User: How does a binder grip a helical surface where hydrophobic side chains lie among charged ones, so that covering the first means accommodating the second? My target is an RNA polymerase sigma-70 region 4 domain-containing protein from Gehongia tenuis, and I start from a 69-residue minibinder.

Target: MIDIHTVRNLRLHIEGLQERIARIRASLEGSAIRIRDLPGGASKERDRMATDVARLLELEEQLKAQVLEYETELIVIDEALATLPSLEQEIMRLRYVDGLKWWEVGNRLNYSEDWCKELHRKALHRLENTHDNPL

Starting binder: RRERARRLRRRFAAAFERGAGAEEFERIFEEEMGIAPGQISETDRRIINALAALSPWEERRALRQFARQ

Folding the sequences together gives this model.
């Protein structure tokens, strides 16, 4: 089912992960982040760096997973919206994919905000009927 | 109907394993979304470019071994 918050939340999570990764990489600049710059042998510096590198790799795996989910969600939305009349598709894409507020949707399409909301409700009704008939 | 989503995941995973650059990830996304080359939105481009900025695959294995010791 299409959820207006899913794409937006994924974008926010991706941005948050990018910020956390950048902070760890900045912390590592006084330490090696490439294999050739890694300290050998045991030391407190090595142990701290190993902890930060482990954290970096974990966050990068999370970022990869979130980007894949974001792109997958865009495909799911594209396929769901393909069943709608063209104008309703455009309104839904502007609202759910581009994240535009209703006044921005109206400005883009030269329609009143109220008319855009009415078309949105019609689109939701069509999509609900499709999903209420599980074929 | 969900085949495009599964195919995207598989193609991205394979490209990541090969150490692909941003242009390859963008091409894969454009093909699966049916977007003309170069017409990807700036928001989507920025998100896809985040994948290309991840630690290179070759270094990730060695970094992972370093972190475990």
């Amino acid at each position: 089912m299409i959820d207006i918050h899913t794409v937006r939340n994924l974008r926010l999570h991706i941005e948050g992960l990018q910020e956390r990764i950048a902070r760890i990489r900045a912390s590592l600049e006084g330490s090696a982040i490439r294999i050739r710059d890694l300290p050998g042998g045991a030391s407190k510096e090595r142990d701290r760096m190993a902890t930060d590198v482990a954290r970096l790799l974990e966050l990068e795996e999370q970022l990869k997973a979130q980007v894949l989910e974001y792109e997958t969600e865009l495909i799911v939305i594209d396929e769901a919206l393909a069943t709608l009349p063209s104008l309703e598709q455009e309104i839904m894409r502007l609202r759910y994919v581009d994240g535009l507020k209703w006044w921005e949707v109206g400005n883009r399409l030269n329609y009143s905000e109220d008319w855009c909301k009415e078309l949105h409700r019609k689109a939701l009704h069509r999509l609900e009927n499709t999903h209420d008939n599980p074929l | 109907r969900r085949e495009r989503a599964r195919r995207l995941r598989r193609r991205f995973a394979a490209a990541f394993e090969r150490g692909a650059g941003a242009e390859e990830f963008e091409r894969i996304f454009e093909e699966e979304m049916g977007i003309a080359p170069g017409q990807i939105s700036e928001t989507d481009r920025r998100i896809i470019n985040a994948l290309a900025a991840l630690s290179p695959w070759e270094e990730r294995r060695a970094l992972r071994q370093f972190a475990r010791q």

Expert: It generally needs nonpolar side chains against the leucines and valines, with polar partners for any charges it covers. Every structure and outcome here is a model's prediction, plausible but unverified by experiment. Each candidate is compared with the parent sequence, the best design up to that point.

User: Would swapping the parent sequence for L8M+S55E improve our hit?

Expert: No, it is a predicted setback. In binder helix 1, M8 lies against target E71 and I75 as leucine does. Binder loop residue S55 hydrogen-bonds to target E60 through both backbone and side chain, whereas E55 only grazes it. Trading those bonds for a like charge is a plausible cost, though the two mutations are not separated.

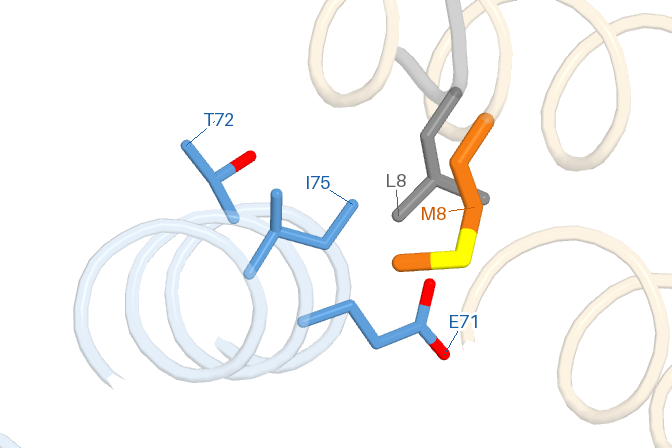
L8M beside target E71, T72 and I75, with the old side chain gray, the new one orange and target residues blue. The close-ups each come from a single predicted structure, whose polar contacts are dashed; the text goes by what most predictions agree on, which may be fewer bonds.

User: Does R9L+A67L weaken or strengthen the association?

Expert: It is predicted to weaken it greatly. In the parent sequence, R9 skims target L68, E69 and T72, while A67 in helix 4 rests on target A54. The candidate has no reliable placement, so contacts cannot show which leucine is responsible.

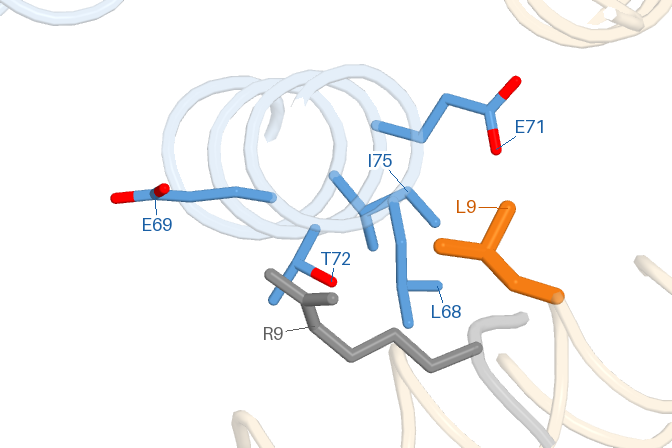
R9L near target L68, E69 and T72.

User: Is F16H+E59P an improvement over the parent sequence?

Expert: No, the model makes it a large step backward. Binder F16 normally lies along target K64, and binder E59 just brushes target I35; the candidate finds no convincing pose. Histidine is more polar than phenylalanine, and proline could distort helix 4, so either may contribute.

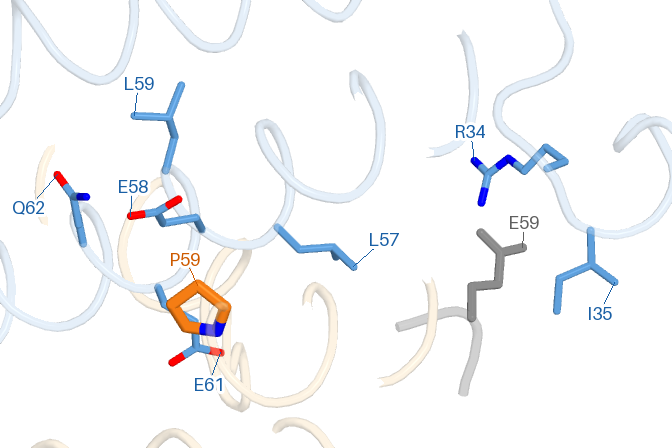
E59P laid onto the parent's pose, near target R34, I35 and L57.

User: Does L54P+A62L make this a better binder?

Expert: No, a far worse one by prediction. Binder L54, in the loop after helix 3, sits against target E60 and K64, while binder A62 hardly reaches target I35. No dependable complex emerges. Proline may remove packing and reshape that loop.

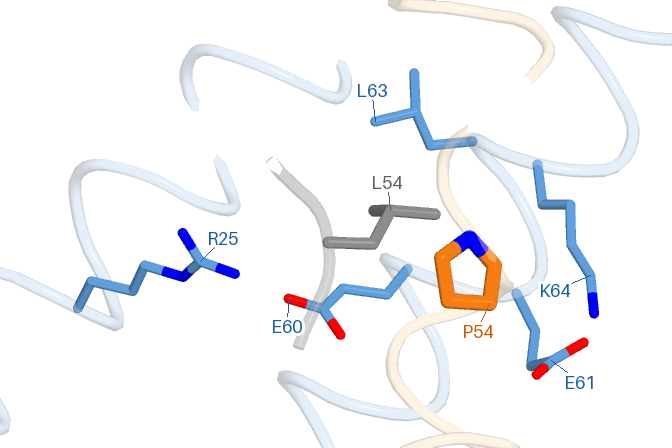
L54P laid onto the parent's pose, near target E60, L63 and K64.

User: Would moving to A13E+W57R improve our hit?

Expert: Yes, it is a predicted improvement. Binder A13 in helix 1 has no stable contact, but the longer E13 reaches target L68. Binder position 57 stays off the target as either residue. Binder L8 also gains target T72, and binder L54 gains target L63. The added reach may help, though R57 could act indirectly. Both mutations enter the parent sequence.

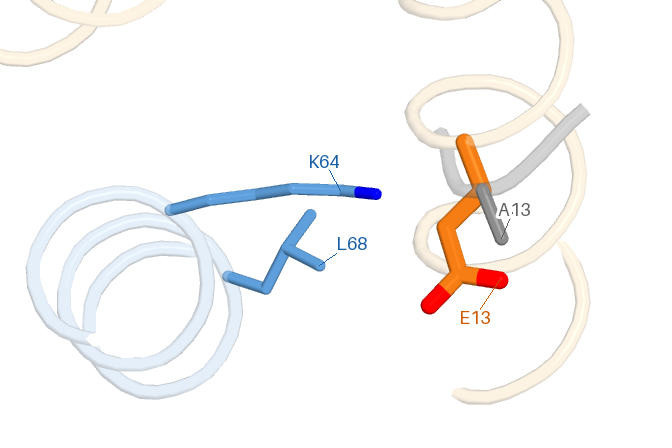
A13E beside target K64 and L68.

User: Does R2S+F12I weaken or strengthen the association?

Expert: It strengthens it in the model. Near the binder's N terminus, R2 has no lasting partner, whereas S2 hydrogen-bonds to target E79. In helix 1, I12 keeps phenylalanine's contact with target L68 but leaves target E71. The new bond, a better fit for the smaller hydrophobe, or both could explain the gain. Both mutations are carried forward.

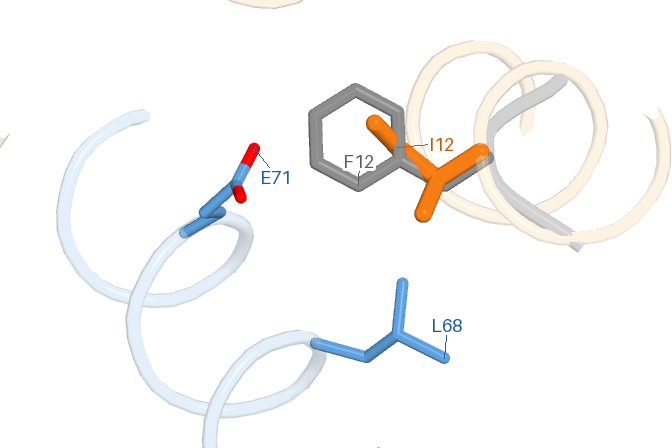
F12I beside target L68 and E71.

User: Is A62R+R64L an improvement over this parent sequence?

Expert: No, it is predicted to be on par, and is not kept. In helix 4, position 62 has no steady partner before or after, and L64 leans on target L57 just as arginine does. Binder A50 picks up target Q18. The contact at binder position 64 apparently depends on the carbon chain more than the charge.

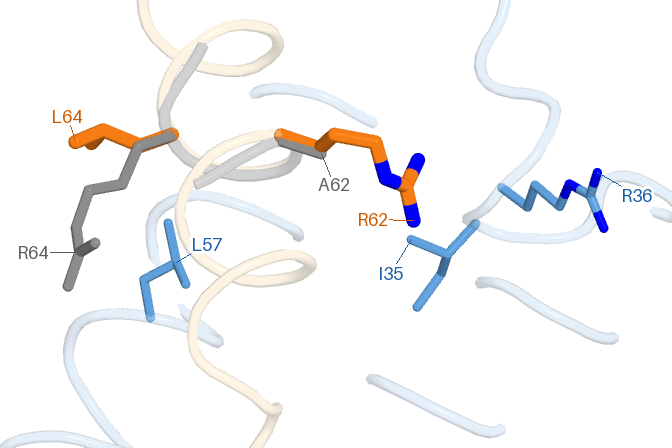
R64L and A62R with target I35, R36 and L57.

User: Does A5L+E59H make this a better binder?

Expert: No, it is expected to be much worse. Binder A5 in helix 1 sits against target T72, while binder E59 has no regular contact. Leucine might crowd the space alanine fills, but the candidate cannot be placed with confidence, so the cause stays open.

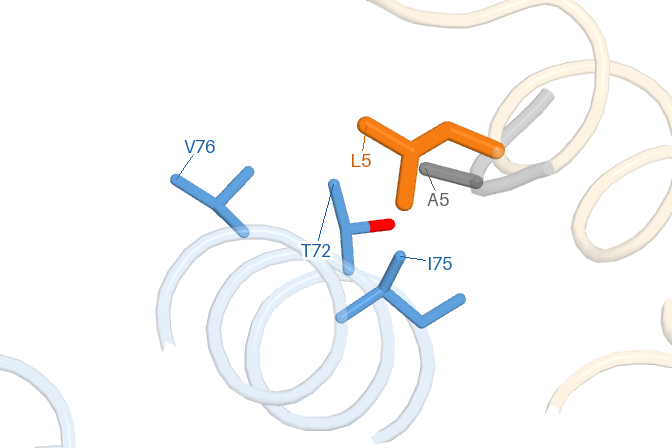
A5L near target T72, I75 and V76.

User: Would replacing the parent sequence with R4Y+L8M improve our hit?

Expert: No, it is a computed setback. Binder R4 forms salt bridges with target D78 and E79, and binder L8 covers target E71, T72 and I75. The candidate docks differently, with Y4 on target L57, E58 and E61, and M8 on target A54 and L57. Losing the positive charge may release helix 1 from the acidic patch.

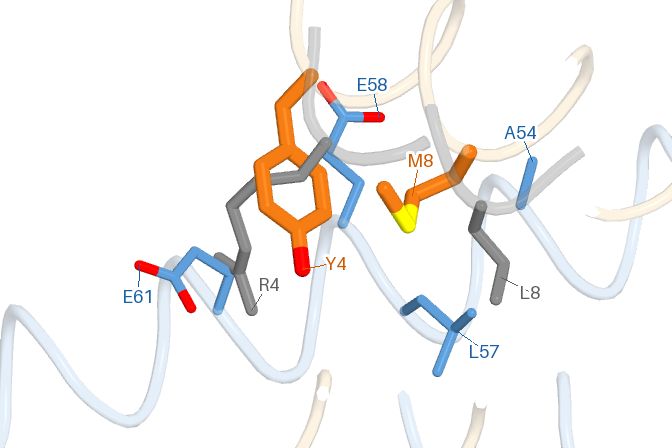
R4Y and L8M with target A54, L57, E58 and E61, the old binder laid onto the new pose.

User: Does F16L+E17F weaken or strengthen the association?

Expert: Neither, as modelled, so the parent sequence stays. Binder L16 keeps the contact with target K64, suggesting that a ring is unnecessary there. Binder E17 only skims that lysine, and F17 finds no stable partner. Binder A50 gains target Q18 and L63, while binder E13 loses target L68 and binder I48 loses target E71.

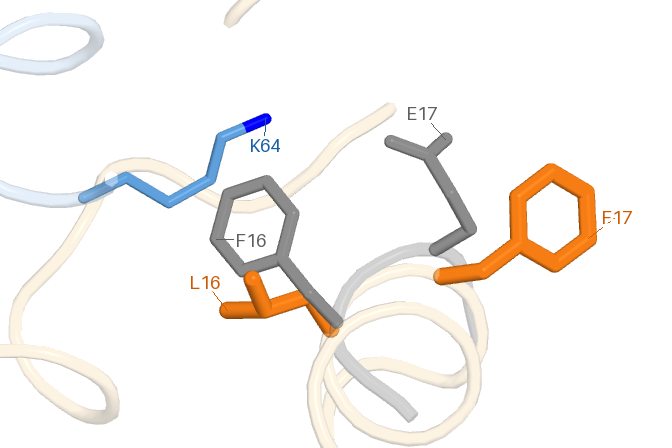
F16L and E17F beside target K64.

User: Is E13Q+L54K an improvement over the parent sequence?

Expert: No, it is a predicted step backward. In the current parent sequence, E13 both touches target L68 and forms a salt bridge with target K64; neutral Q13 does neither. Binder L54 nestles among target E60, L63 and K64, whereas K54 merely grazes target R25 and E60. The backbone hydrogen bond from binder A53 to target R25 also goes. Either mutation could account for the decline.

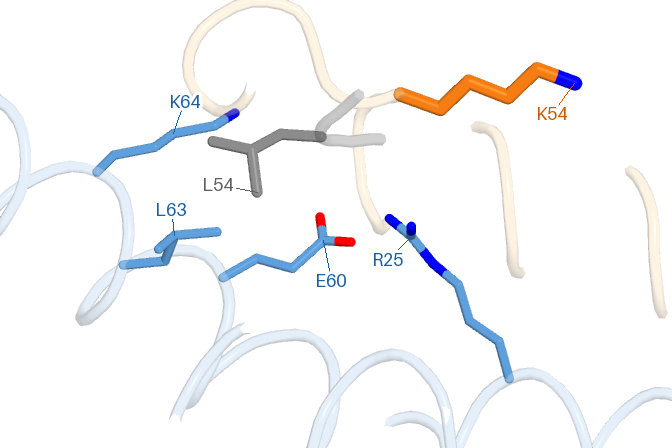
L54K among target R25, E60, L63 and K64.

User: Does A5T+L8Y make this a better binder?

Expert: No, its predicted binding is about the same, and it is not adopted. Binder T5 keeps alanine's contact with target T72 and adds target I75. Binder Y8 leaves target T72 but still covers target E71 and I75, and hydrogen-bonds to that glutamate. Losses elsewhere, including binder R4's salt bridge to target E79, may offset the gains.

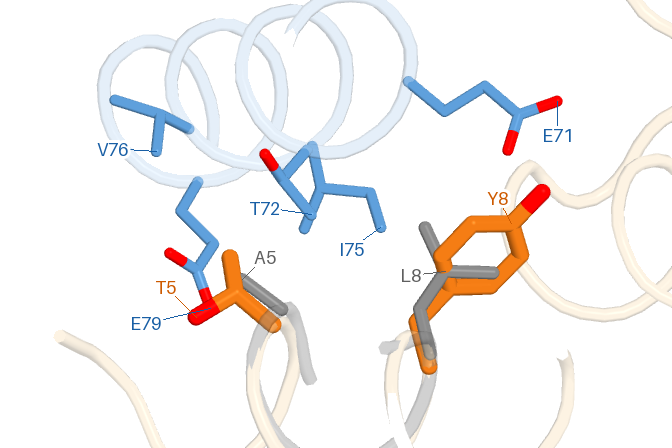
L8Y and A5T with target E71, T72, I75 and E79.

User: Would switching to R4S+M33W improve our hit?

Expert: No, the prediction is a setback. Binder M33 in helix 2 normally meets target L74, I75 and D78, beside binder R4's salt bridges. The candidate shifts to another pose, where S4 hydrogen-bonds to target E61, and W33 lies on target V53, L56 and L57 and bonds to target E60. Lost charge or added bulk could drive the move.

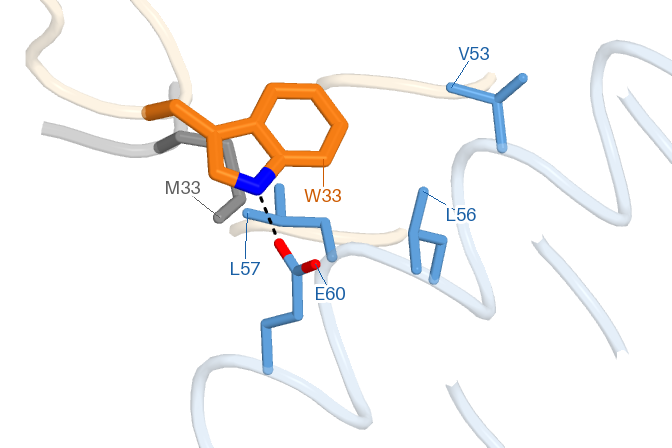
M33W with target V53, L56, L57 and E60, the old binder laid onto the new pose.

User: Does E32P+E59Y weaken or strengthen the association?

Expert: It sharply weakens the predicted association, leaving no trustworthy pose. Binder E32 scarcely meets target I75 and binder E59 has no steady contact, so the interface explains little. Proline, which lacks a backbone NH, may disrupt helix 2.

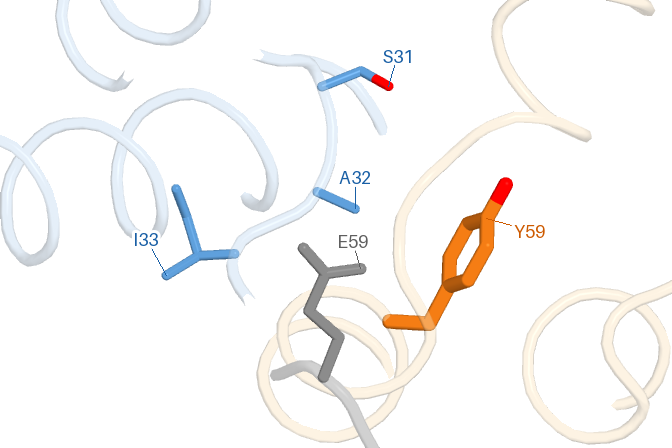
E59Y laid onto the parent's pose, near target S31, A32 and I33.

User: Is M33L+A67E an improvement over the parent sequence?

Expert: No, it is on par in the model, and the parent sequence stands. Binder L33 retains target L74 and I75 but loses methionine's contact with target D78. Binder E67 rests on target A54 as alanine does. Despite some packing changes elsewhere, a medium-sized aliphatic side chain seems sufficient at position 33.

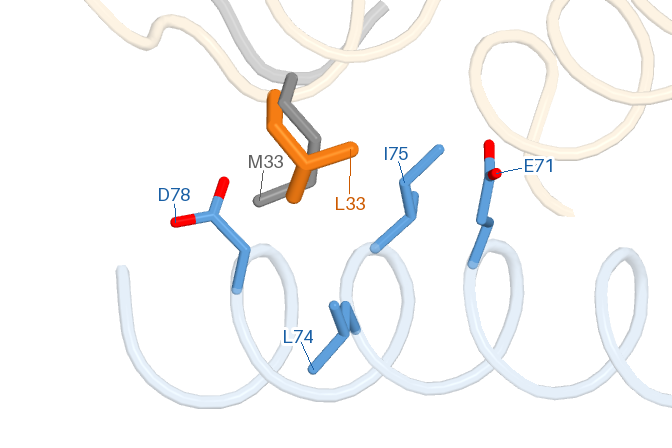
M33L beside target L74, I75 and D78.

User: Does L54N+E59F make this a better binder?

Expert: No, it is predicted to be worse. Binder N54 touches target I21 and E60 but gives up leucine's contacts with target L63 and K64. Binder F59 only brushes target L56, where glutamate has no stable partner. Binder R46 gains a salt bridge to target E15, but helix 1 loses packing on target T72 and E79. A polar residue again seems a poor substitute for L54, though F59 may share the cost.

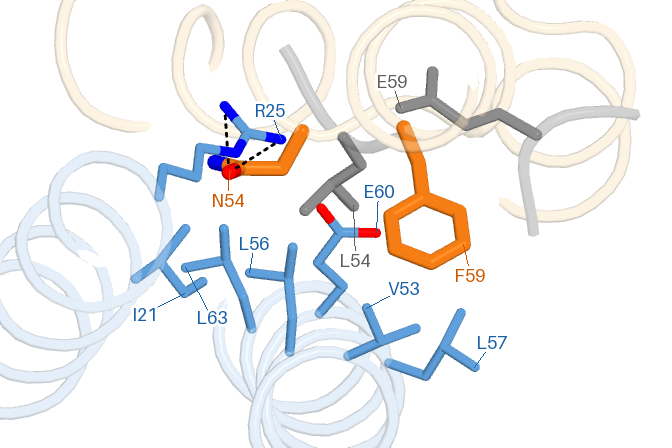
L54N and E59F with target I21, L56, E60 and L63.

User: Would trading the parent sequence for R4F+L51W improve our hit?

Expert: No, it is a large predicted setback, with no credible pose. Phenylalanine cannot form binder R4's salt bridges to target D78 and E79. Binder L51 in helix 3 fits against target K64 and V67, where tryptophan may be too large. The two effects cannot be separated.

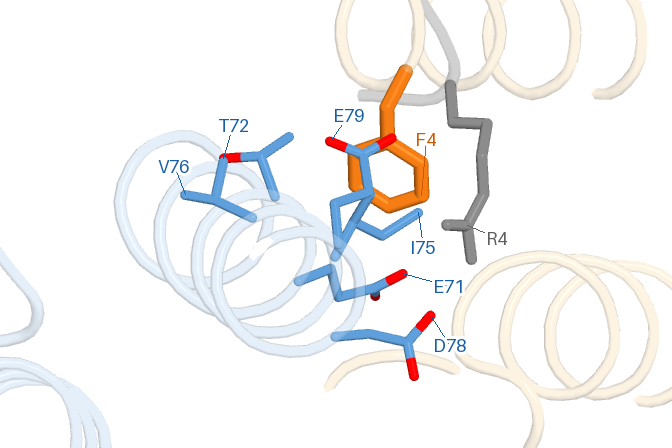
R4F laid onto the parent's pose, near target I75, D78 and E79.

User: Which design comes out best, and what does this target want?

Expert: The best carries R2S+F12I+A13E+W57R. It is predicted to bind far better than the start, with a confidently modelled interface.

Final binder: RSERARRLRRRIEAAFERGAGAEEFERIFEEEMGIAPGQISETDRRIINALAALSPREERRALRQFARQ

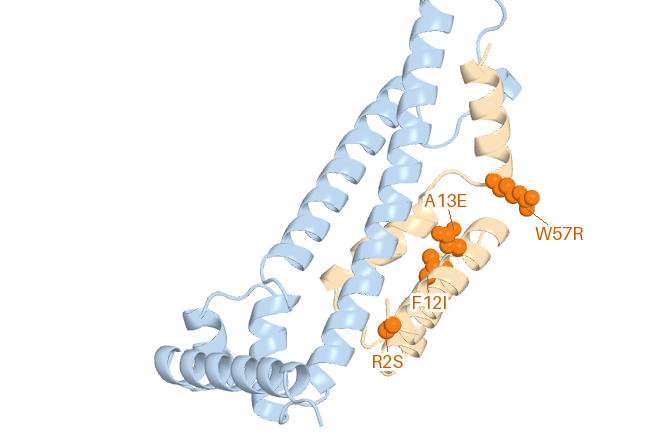
The whole final complex, with the target pale blue, the binder pale orange and side chains that differ from the start as orange spheres.

The predictions favor a long hydrophobic contact with polar anchors beside it. Binder L8, I12, F29 and M33 cover the target helix from L68 to I75, and binder I47, L51 and L54 continue across target Y70, V67 and L63. In helix 4, binder L63 and F66 cover the patch around target V53. Leucine appears acceptable at binder positions 16, 33 and 64, as does tyrosine at 8.

For the anchors, the predictions favor arginine at binder position 4 facing target D78 and E79, serine at 2 bonding to target E79, glutamate at 13 facing target K64, and serine at 55 bonding to target E60. Binder R9 also pairs with target E69, and binder D44 with target Y70.

Because the mutations come in pairs, the cautions are inferences. The predictions disfavor removing binder R4, making L54 polar, putting an acid at 55, adding much bulk at 5, 33 or 51, and placing proline at 32, 54 or 59. Every candidate that replaces binder E59 also fares worse, for reasons its contacts do not explain, so the predictions favor keeping it.